# Reading a nanobody's interface with a Mut7-C domain protein

The target is a Mut7-C RNAse domain-containing protein from a candidate division Zixibacteria bacterium, and the sequence may represent just one domain. Its site combines exposed loops with neighbouring strand residues, offering charged side chains, nonpolar patches and backbone groups available for hydrogen bonding.

Target sequence: MSNSSLQKKFIADEMVGKLARLMRMLGFDTLYFRQIEDSDLIDLSLKEKRTILTRDTKLVEKVMVKDFVLIESDDPDKQLSELMKKSGLTPDENDFLSRCLDCNTVLEDIPKGKIENRVWPYTYETHELFKICPRCDKIYWEGNHVKAMREKLRKIGVYRSD

Starting nanobody (VHH): QVQLQESGGGLVQAGGSLRLSCAASRSDVNLNAANWYRQPPGMQRELVATIRSFRPPEYADSVKGRFTISRDRARNTVYLQMNSLKPEDTGVYYCNANVQWLRSAEGDQYWGQGTQVTVSS

The two are predicted to dock like this:
């Protein structure tokens, strides 16, 4: 098997926030802040050994910026395909929905009985598997939207085939 | 649109009590991790208390034993019970929460507008 894709860490600038969400959905450790100074973004990249994801050509021209992927498309699905090609990453489908889309924290499985009043009754009745973000308390499950996203990611061809 | 609204602030003598409330403007959302912050006059906003569903509440050292954060999920409301108030507790108190729609995994973090607490000596 190739190198574990989850060892690679990222930090996205504000221009690629939707890409950051997709990366988290695939299970990648991806920092994103709605507002961050370039100097702070670069400092985090160097300190935590994170690849910068950006569309900003001026940012990547700075001498201290050495580990980056310049994203050319403005469409998040195309950005993801572009990143996979440029980086050689091959996500594992087993890592899908393993990280909080909002705060990047690794999700935990949670017994269904503990979240009965946290979701719409139909959702509670029709789903058995739930996850929770231990930092922000957000409840996740694979509803129709999430299932559709999983299928879209398969069609884009980002996953490694068996 | 989701809004968080604080209430319960006011003027109180030292040693007194206040209960702050923070409610979401909609009933089809859930308040997830929630926080109370305060901003003393001329100072930076600081975290006072945090509540999450399956972990003990957390408090700033300066308020431990005097303040209690709680929530009522039926009313979609987070509370801060403030006892034994001191003049240094004076400031604008802000509610902050991660909010999630009941029907989806979508949500975002929201701040309230703040409520003034003034503790006279």
């Amino acid at each position: 098997m190739s190198n574990s894709s989850l060892q690679k860490k990222f930090i996205a600038d504000e221009m690629v926030g939707k890409l950051a969400r997709l990366m988290r959905m695939l299970g990648f450790d991806t920092l994103y802040f709605r507002q961050i100074e370039d100097s702070d973004l670069i400092d985090l990249s160097l300190k935590e050994k994170r690849t910068i994801l950006t569309r900003d050509t001026k940012l990547v021209e700075k001498v201290m910026v050495k580990d980056f992927v310049l994203i050319e498309s403005d469409d998040p699905d195309k950005q993801l395909s572009e990143l996979m090609k440029k980086s050689g990453l091959t996500p594992d489908e087993n890592d899908f929905l393993s990280r909080c889309l909002d705060c990047n924290t690794v999700l935990e499985d949670i017994p269904k009985g503990k979240i009965e009043n946290r979701v719409w009754p139909y959702t509670y009745e029709t789903h058995e598997l739930f996850k929770i973000c231990p930092r922000c308390d957000k409840i996740y499950w694979e509803g129709n939207h999430v299932k559709a996203m999983r299928e879209k990611l398969r069609k884009i061809g980002v996953y490694r085939s068996d | 649109q989701v809004q968080l609204q604080e209430s319960g602030g006011g003027l109180v003598q030292a040693g007194g009590s206040l209960r702050l409330s923070c409610a979401a403007s909609r009933s089809d959302v859930n308040l997830n991790a929630a926080n109370w912050y305060r901003q003393p006059p001329g100072m930076q906003r600081e975290l006072v208390a945090t509540i999450r569903s399956f972990r003990p509440p957390e408090y700033a050292d300066s308020v431990k034993g005097r303040f209690t954060i709680s929530r009522d999920r039926a009313r979609n409301t987070v509370y801060l019970q403030m006892n034994s108030l001191k003049p240094e507790d004076t400031g604008v108190y802000y509610c902050n929460a991660n909010v999630q729609w009941l029907r989806s995994a979508e949500g975002d973090q929201y701040w309230g507008q703040g409520t003034q607490v003034t503790v006279s000596s």

All structures and binding effects here come from computation, not experiment. Residues are numbered sequentially along each chain, with no antibody numbering scheme. Each step changes the binder and compares it with the parent, the best design up to that point.

## Step 1: N32G

Is predicted binding lower or higher after N32G in CDR1?

Result: Higher. Asn32 hydrogen-bonds to the target's Arg118 and rests against its Asp137, whereas glycine only grazes this area. Binder Asn30 gains a hydrogen bond to Arg118. Removing the side chain may relieve crowding or let the loop settle. N32G is carried forward.

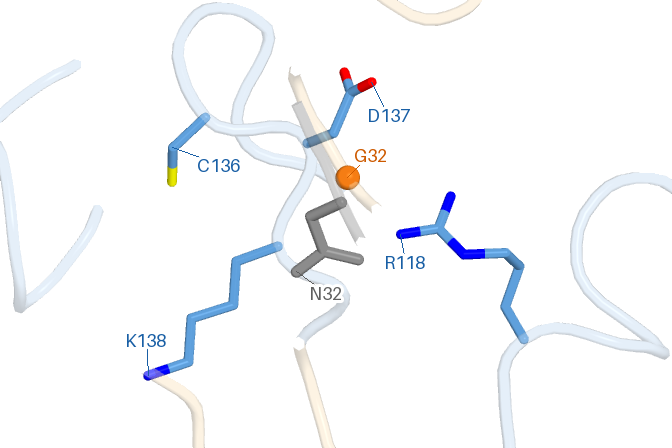
N32G near target Arg118, Cys136 and Asp137, with the old side chain gray, the new residue orange and the target blue. These views use one predicted model apiece and draw its polar contacts as dashes; the description keeps to bonds found in a majority of the models.

## Step 2: R52M

Does R52M in CDR2 leave predicted binding unchanged?

Result: No, it goes down. Arg52 lies against the target's Arg135 and hydrogen-bonds to its backbone. Methionine has no side-chain donor and makes little contact, which probably explains the loss. Binder Asn30 also loses its bond to target Arg118. The parent stays.

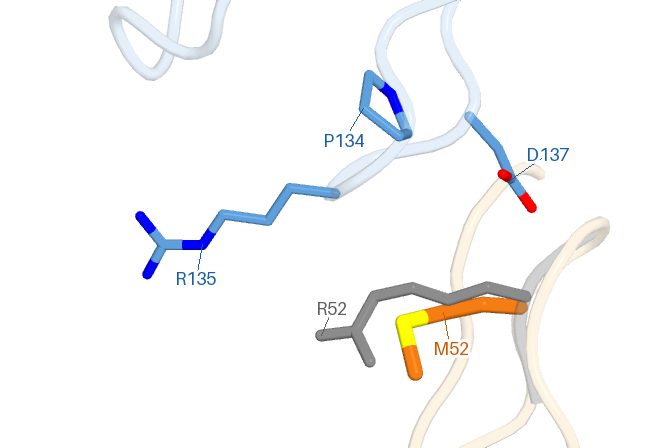
R52M beside target Pro134, Arg135 and Asp137.

## Step 3: L102K

If the binder carried L102K in CDR3, would its predicted binding get stronger?

Result: No, it would stay about the same. Leucine packs against target Arg118, Val119 and Trp120, and lysine against Val119 alone. Both keep a backbone-to-backbone hydrogen bond with Trp120, which may matter more than the side chain. Leu102 remains.

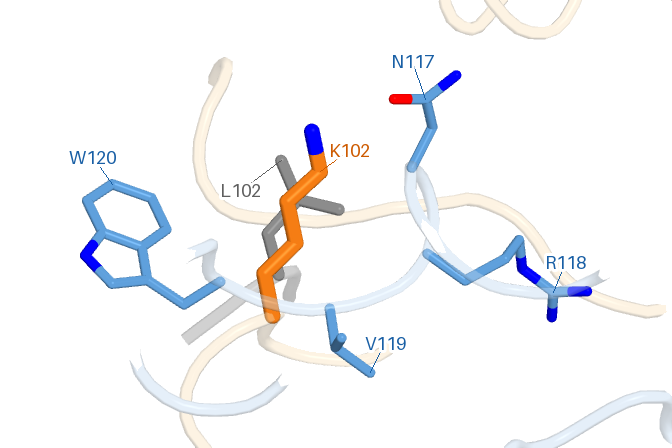
L102K alongside target Arg118, Val119 and Trp120.

## Step 4: A105W

What does A105W in CDR3 do to predicted affinity?

Result: Raises it. Ala105 offers only a backbone hydrogen bond to target Lys138. Tryptophan keeps it and nestles among the target's Met25, Leu97, Leu101, Tyr140, Trp141 and His145. Filling this largely hydrophobic pocket apparently outweighs the loss of a bond between binder Asn30 and target Arg118. A105W joins the parent.

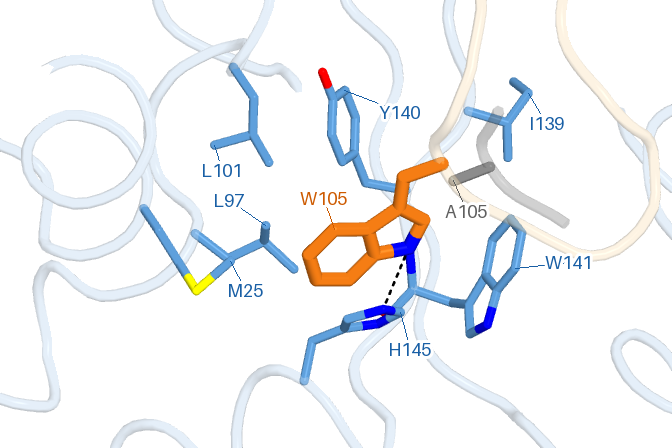
A105W with target Met25, Leu97, Leu101, Tyr140, Trp141 and His145.

## Step 5: G107S

With G107S in CDR3, does the binder lose or gain predicted affinity?

Result: It loses affinity. Glycine merely brushes target Asp102 and Lys138, while serine hydrogen-bonds to both. However, the salt bridge from binder Glu106 to target Arg21 disappears. The loop may need glycine's flexibility more than extra bonds, and Gly107 stays.

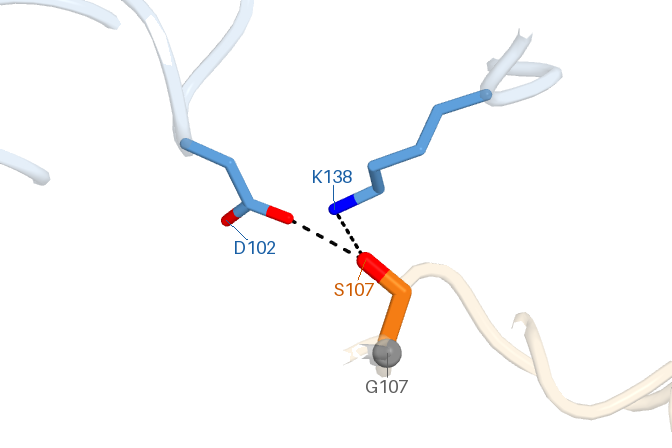
G107S next to target Asp102 and Lys138.

## Step 6: N30S, S53T and N98H

Is predicted binding lower or higher after N30S, S53T and N98H, one in each CDR?

Result: Neither; essentially the same. Ser30 keeps asparagine's bond to the backbone of target Arg118 and adds one to its side chain. Thr53 preserves serine's bonds to target Asp137 and reaches Ile132. His98 touches target Lys138 as well as Cys136. These added contacts do not explain the flat outcome, and the set is not adopted.

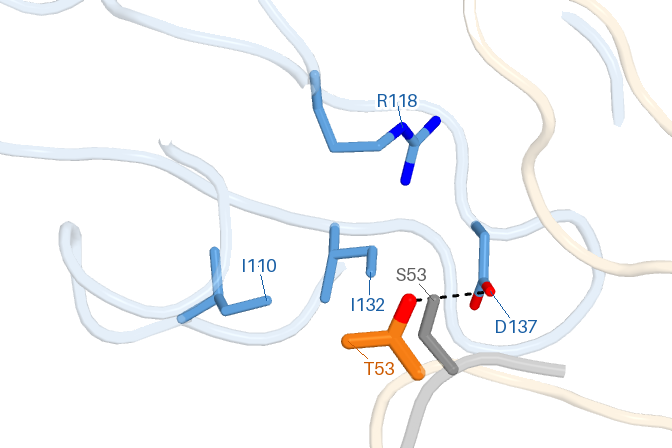
S53T with target Arg118, Ile132 and Asp137.

## Step 7: Q100W

Does Q100W in CDR3 leave predicted binding unchanged?

Result: No, it drops. Gln100 lies along target Lys138 and Ile139 and hydrogen-bonds to the Ile139 backbone. Tryptophan contacts Asp137 and Lys138 but loses Ile139 altogether. A slim amide seems better suited to this backbone than a bulky ring, so the parent keeps glutamine.

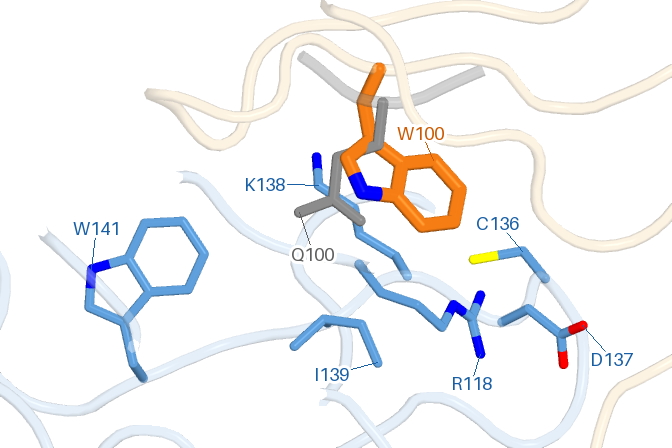
Q100W by target Asp137, Lys138 and Ile139.

## Step 8: N30S, N98H and R103S

If the binder carried N30S in CDR1 with N98H and R103S in CDR3, would predicted binding strengthen?

Result: No, it would be much the same. Ser30 bonds to the side chain of target Arg118 instead of its backbone. His98 adds a hydrogen bond to target Asp102, and Ser103 touches target Trp120 as arginine does. Binder Phe54 loses contact with target Ile132. Gains and losses may cancel, and none of these changes is taken up here.

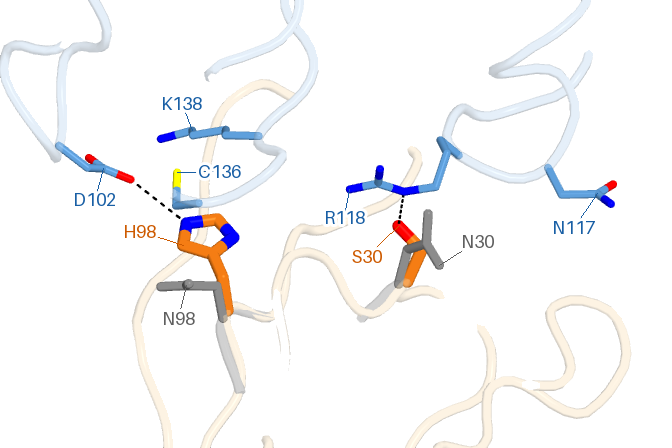
N98H and N30S with target Asp102, Arg118, Cys136 and Lys138.

## Step 9: R55Q, S104D and G107S

What do R55Q in CDR2 and S104D and G107S in CDR3 do to predicted affinity?

Result: They reduce it. Neutral Gln55 gives up arginine's salt bridge to target Glu108. Position 104 hardly meets target Trp141 before or after. Ser107 bonds to target Asp102, but binder Asn98 loses contact with target Cys136. The missing bridge is a plausible cost, although G107S is already unfavorable alone. The parent stands.

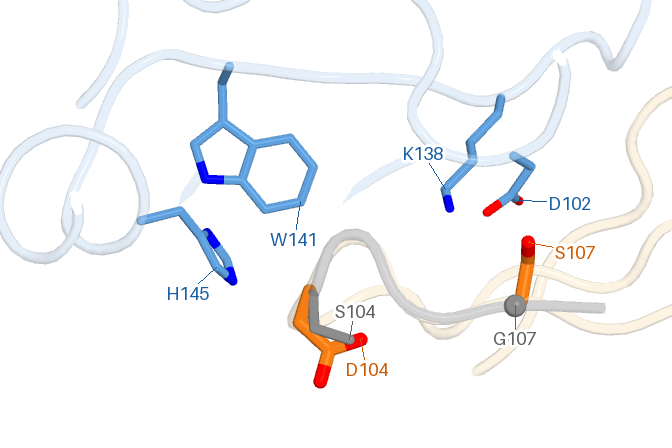
G107S and S104D near target Asp102, Lys138 and Trp141.

## Step 10: G32K

Does the G32K variant, changed in CDR1, lose or gain predicted affinity?

Result: It loses a great deal. No reliable bound arrangement emerges, so lysine's contacts are unknown. Gly32 sits close to target Arg118, Cys136 and Asp137, where a long, positive side chain may be crowded and repelled by the arginine. Glycine remains.

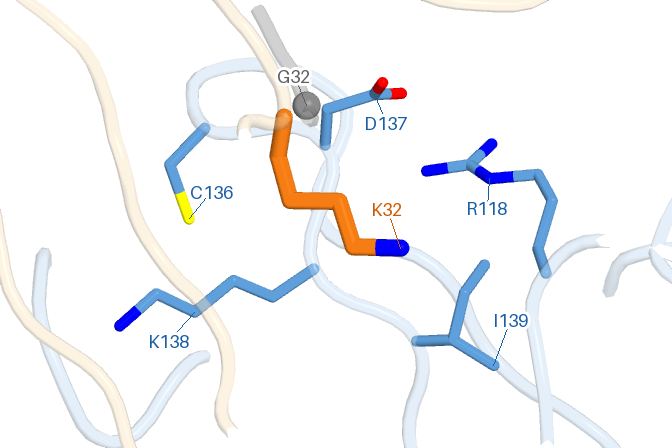
G32K with target Arg118, Cys136 and Asp137.

## Step 11: N30S, S53T and F54I

Is predicted binding lower or higher after N30S in CDR1 with S53T and F54I in CDR2?

Result: Higher. Ser30 bonds to both backbone and side chain of target Arg118, and Thr53 adds contact with target Ile132. Phe54 lies against target Ile110, Lys114 and Ile132; the smaller isoleucine meets Glu108, Ile132 and Pro134. Binder Gln100 also gains a bond to Arg118.

The first two changes also appear in step 6 without a net gain, which hints that Ile54 fits well, but no variant isolates it. All three are carried forward.

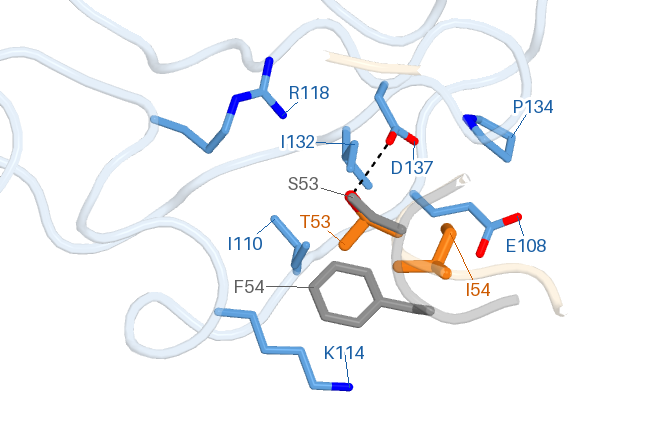
F54I and S53T among target Glu108, Ile110, Ile132, Pro134 and Asp137.

## Step 12: S30L

Does S30L in CDR1 leave predicted binding unchanged?

Result: No, it falls. Leucine still touches target Arg118 but loses both of serine's hydrogen bonds. Binder Gln100 also loses its bond to that arginine, though binder Thr53 gains one. The position appears to prefer a small polar side chain, and Ser30 stays.

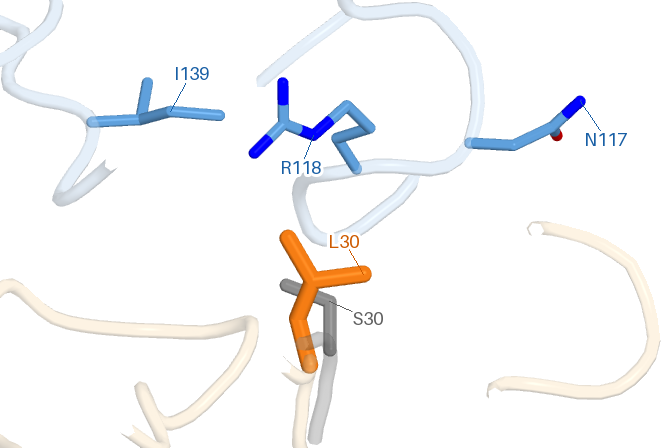
S30L beside target Asn117 and Arg118.

## Step 13: A33Y, N98L and S104E

If the binder carried A33Y in CDR1 with N98L and S104E in CDR3, would predicted binding get stronger?

Result: No, it would weaken. Tyr33 still touches target Cys136 but loses alanine's backbone bond to it and the contact with Asp137. Position 98 shifts from target Cys136 to Lys138, while 104 remains peripheral. The lost backbone pairing is a likely contributor, though the changes cannot be separated. The set is dropped.

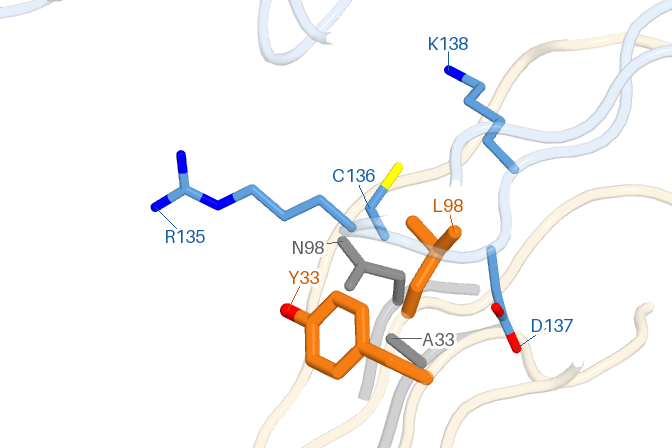
A33Y and N98L around target Cys136, Asp137 and Lys138.

## Step 14: G32D, I54W and L102Q

What do G32D, I54W and L102Q, spread across the three CDRs, do to predicted affinity?

Result: They reduce it sharply. Asp32 forms a salt bridge with target Arg118 but presses against the like-charged Asp137. Trp54 leaves target Pro134, bonds to Glu108 and reaches Ile110, Pro111 and Lys114. Gln102 keeps the backbone bond to target Trp120. Meanwhile, binder Ser30 loses its bond to the Arg118 backbone.

Crowding at 32 would fit the earlier preference for glycine, but no single change can be blamed. The parent is retained.

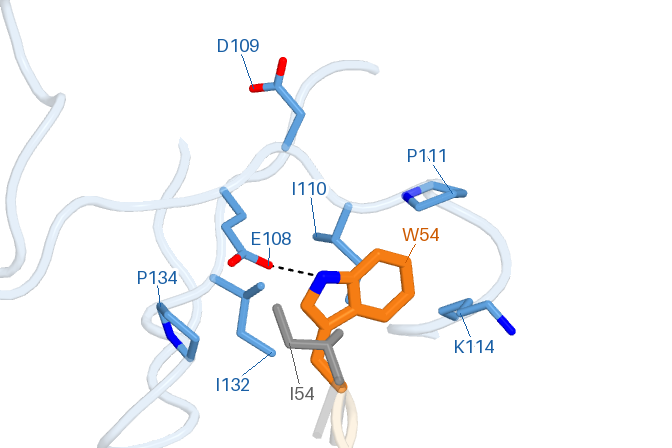
I54W with target Glu108, Ile110, Pro111, Lys114 and Ile132.

## Step 15: T53K

With T53K in CDR2, does the binder lose or gain predicted affinity?

Result: It loses heavily, and the complex cannot be modelled with confidence. Thr53 rests on target Ile132 and bonds to Asp137 through both backbone and hydroxyl. Lysine might seem a good partner for aspartate, but it is probably too long for a space that suits serine and threonine. Thr53 stays.

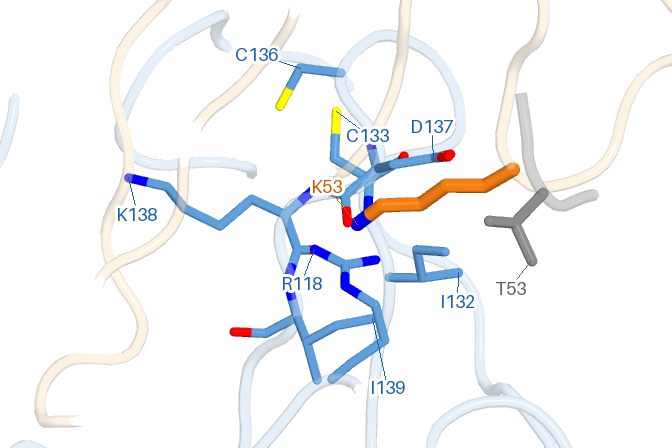
T53K laid onto the parent's pose, near target Arg118, Ile132 and Asp137.

## Step 16: I54L

Is predicted binding lower or higher after I54L in CDR2?

Result: Neither; it is about level. Leucine keeps the contacts with target Glu108 and Ile132 while losing Pro134. Either mid-sized aliphatic side chain seems adequate, and Ile54 remains.

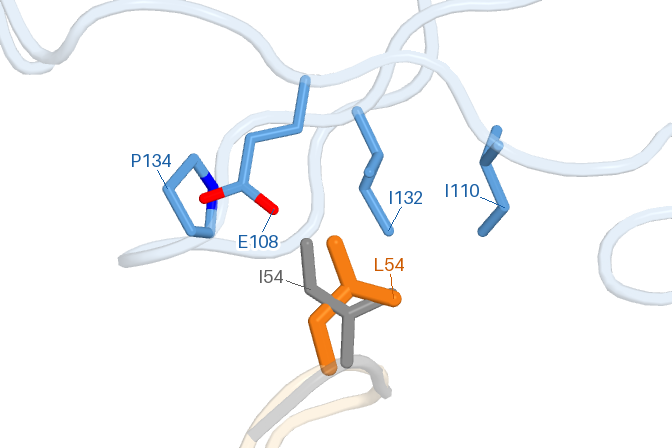
I54L against target Glu108, Ile132 and Pro134.

## The best design

The best design comes from step 11 and carries N30S, N32G, S53T, F54I and A105W. It is predicted to bind far better than the starting nanobody, with a confidently modelled interface.

Final sequence: QVQLQESGGGLVQAGGSLRLSCAASRSDVSLGAANWYRQPPGMQRELVATIRTIRPPEYADSVKGRFTISRDRARNTVYLQMNSLKPEDTGVYYCNANVQWLRSWEGDQYWGQGTQVTVSS

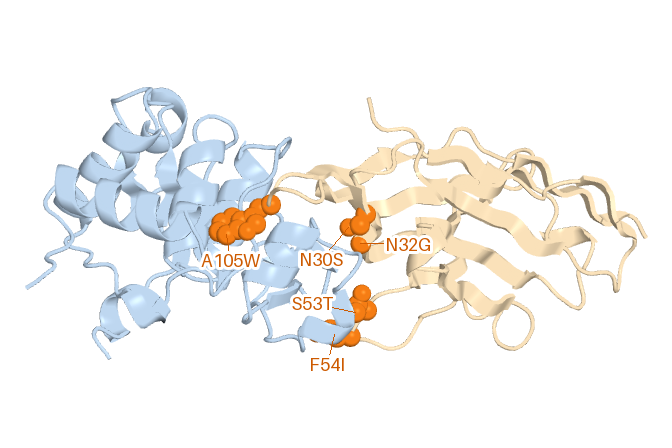
The final complex, with the target pale blue, the binder pale orange and side chains that differ from the start as orange spheres.

## What this target wants from a binder

In CDR3, the predictions favor a large aromatic at 105 for the target's hydrophobic pocket, glutamine at 100 for the backbone of target Ile139, and glycine at 107 beside the salt bridge from binder Glu106 to target Arg21. Position 102 pairs with target Trp120 through its backbone and accepts leucine or lysine.

In CDR1, they favor small residues: a polar one at 30 for target Arg118, glycine at 32 and, less certainly, alanine at 33 against target Cys136. In CDR2, they favor Arg52 for the backbone of target Arg135, a short hydroxyl side chain at 53 for target Asp137, isoleucine or leucine at 54 against target Ile132, and probably Arg55 opposite target Glu108.

They argue against lysine at 32 or 53, and against trading the hydrogen bonds at 30, 52 or 100 for hydrophobic bulk. A new hydrogen bond or salt bridge is no guarantee of better predicted binding, especially when neighbouring contacts are lost.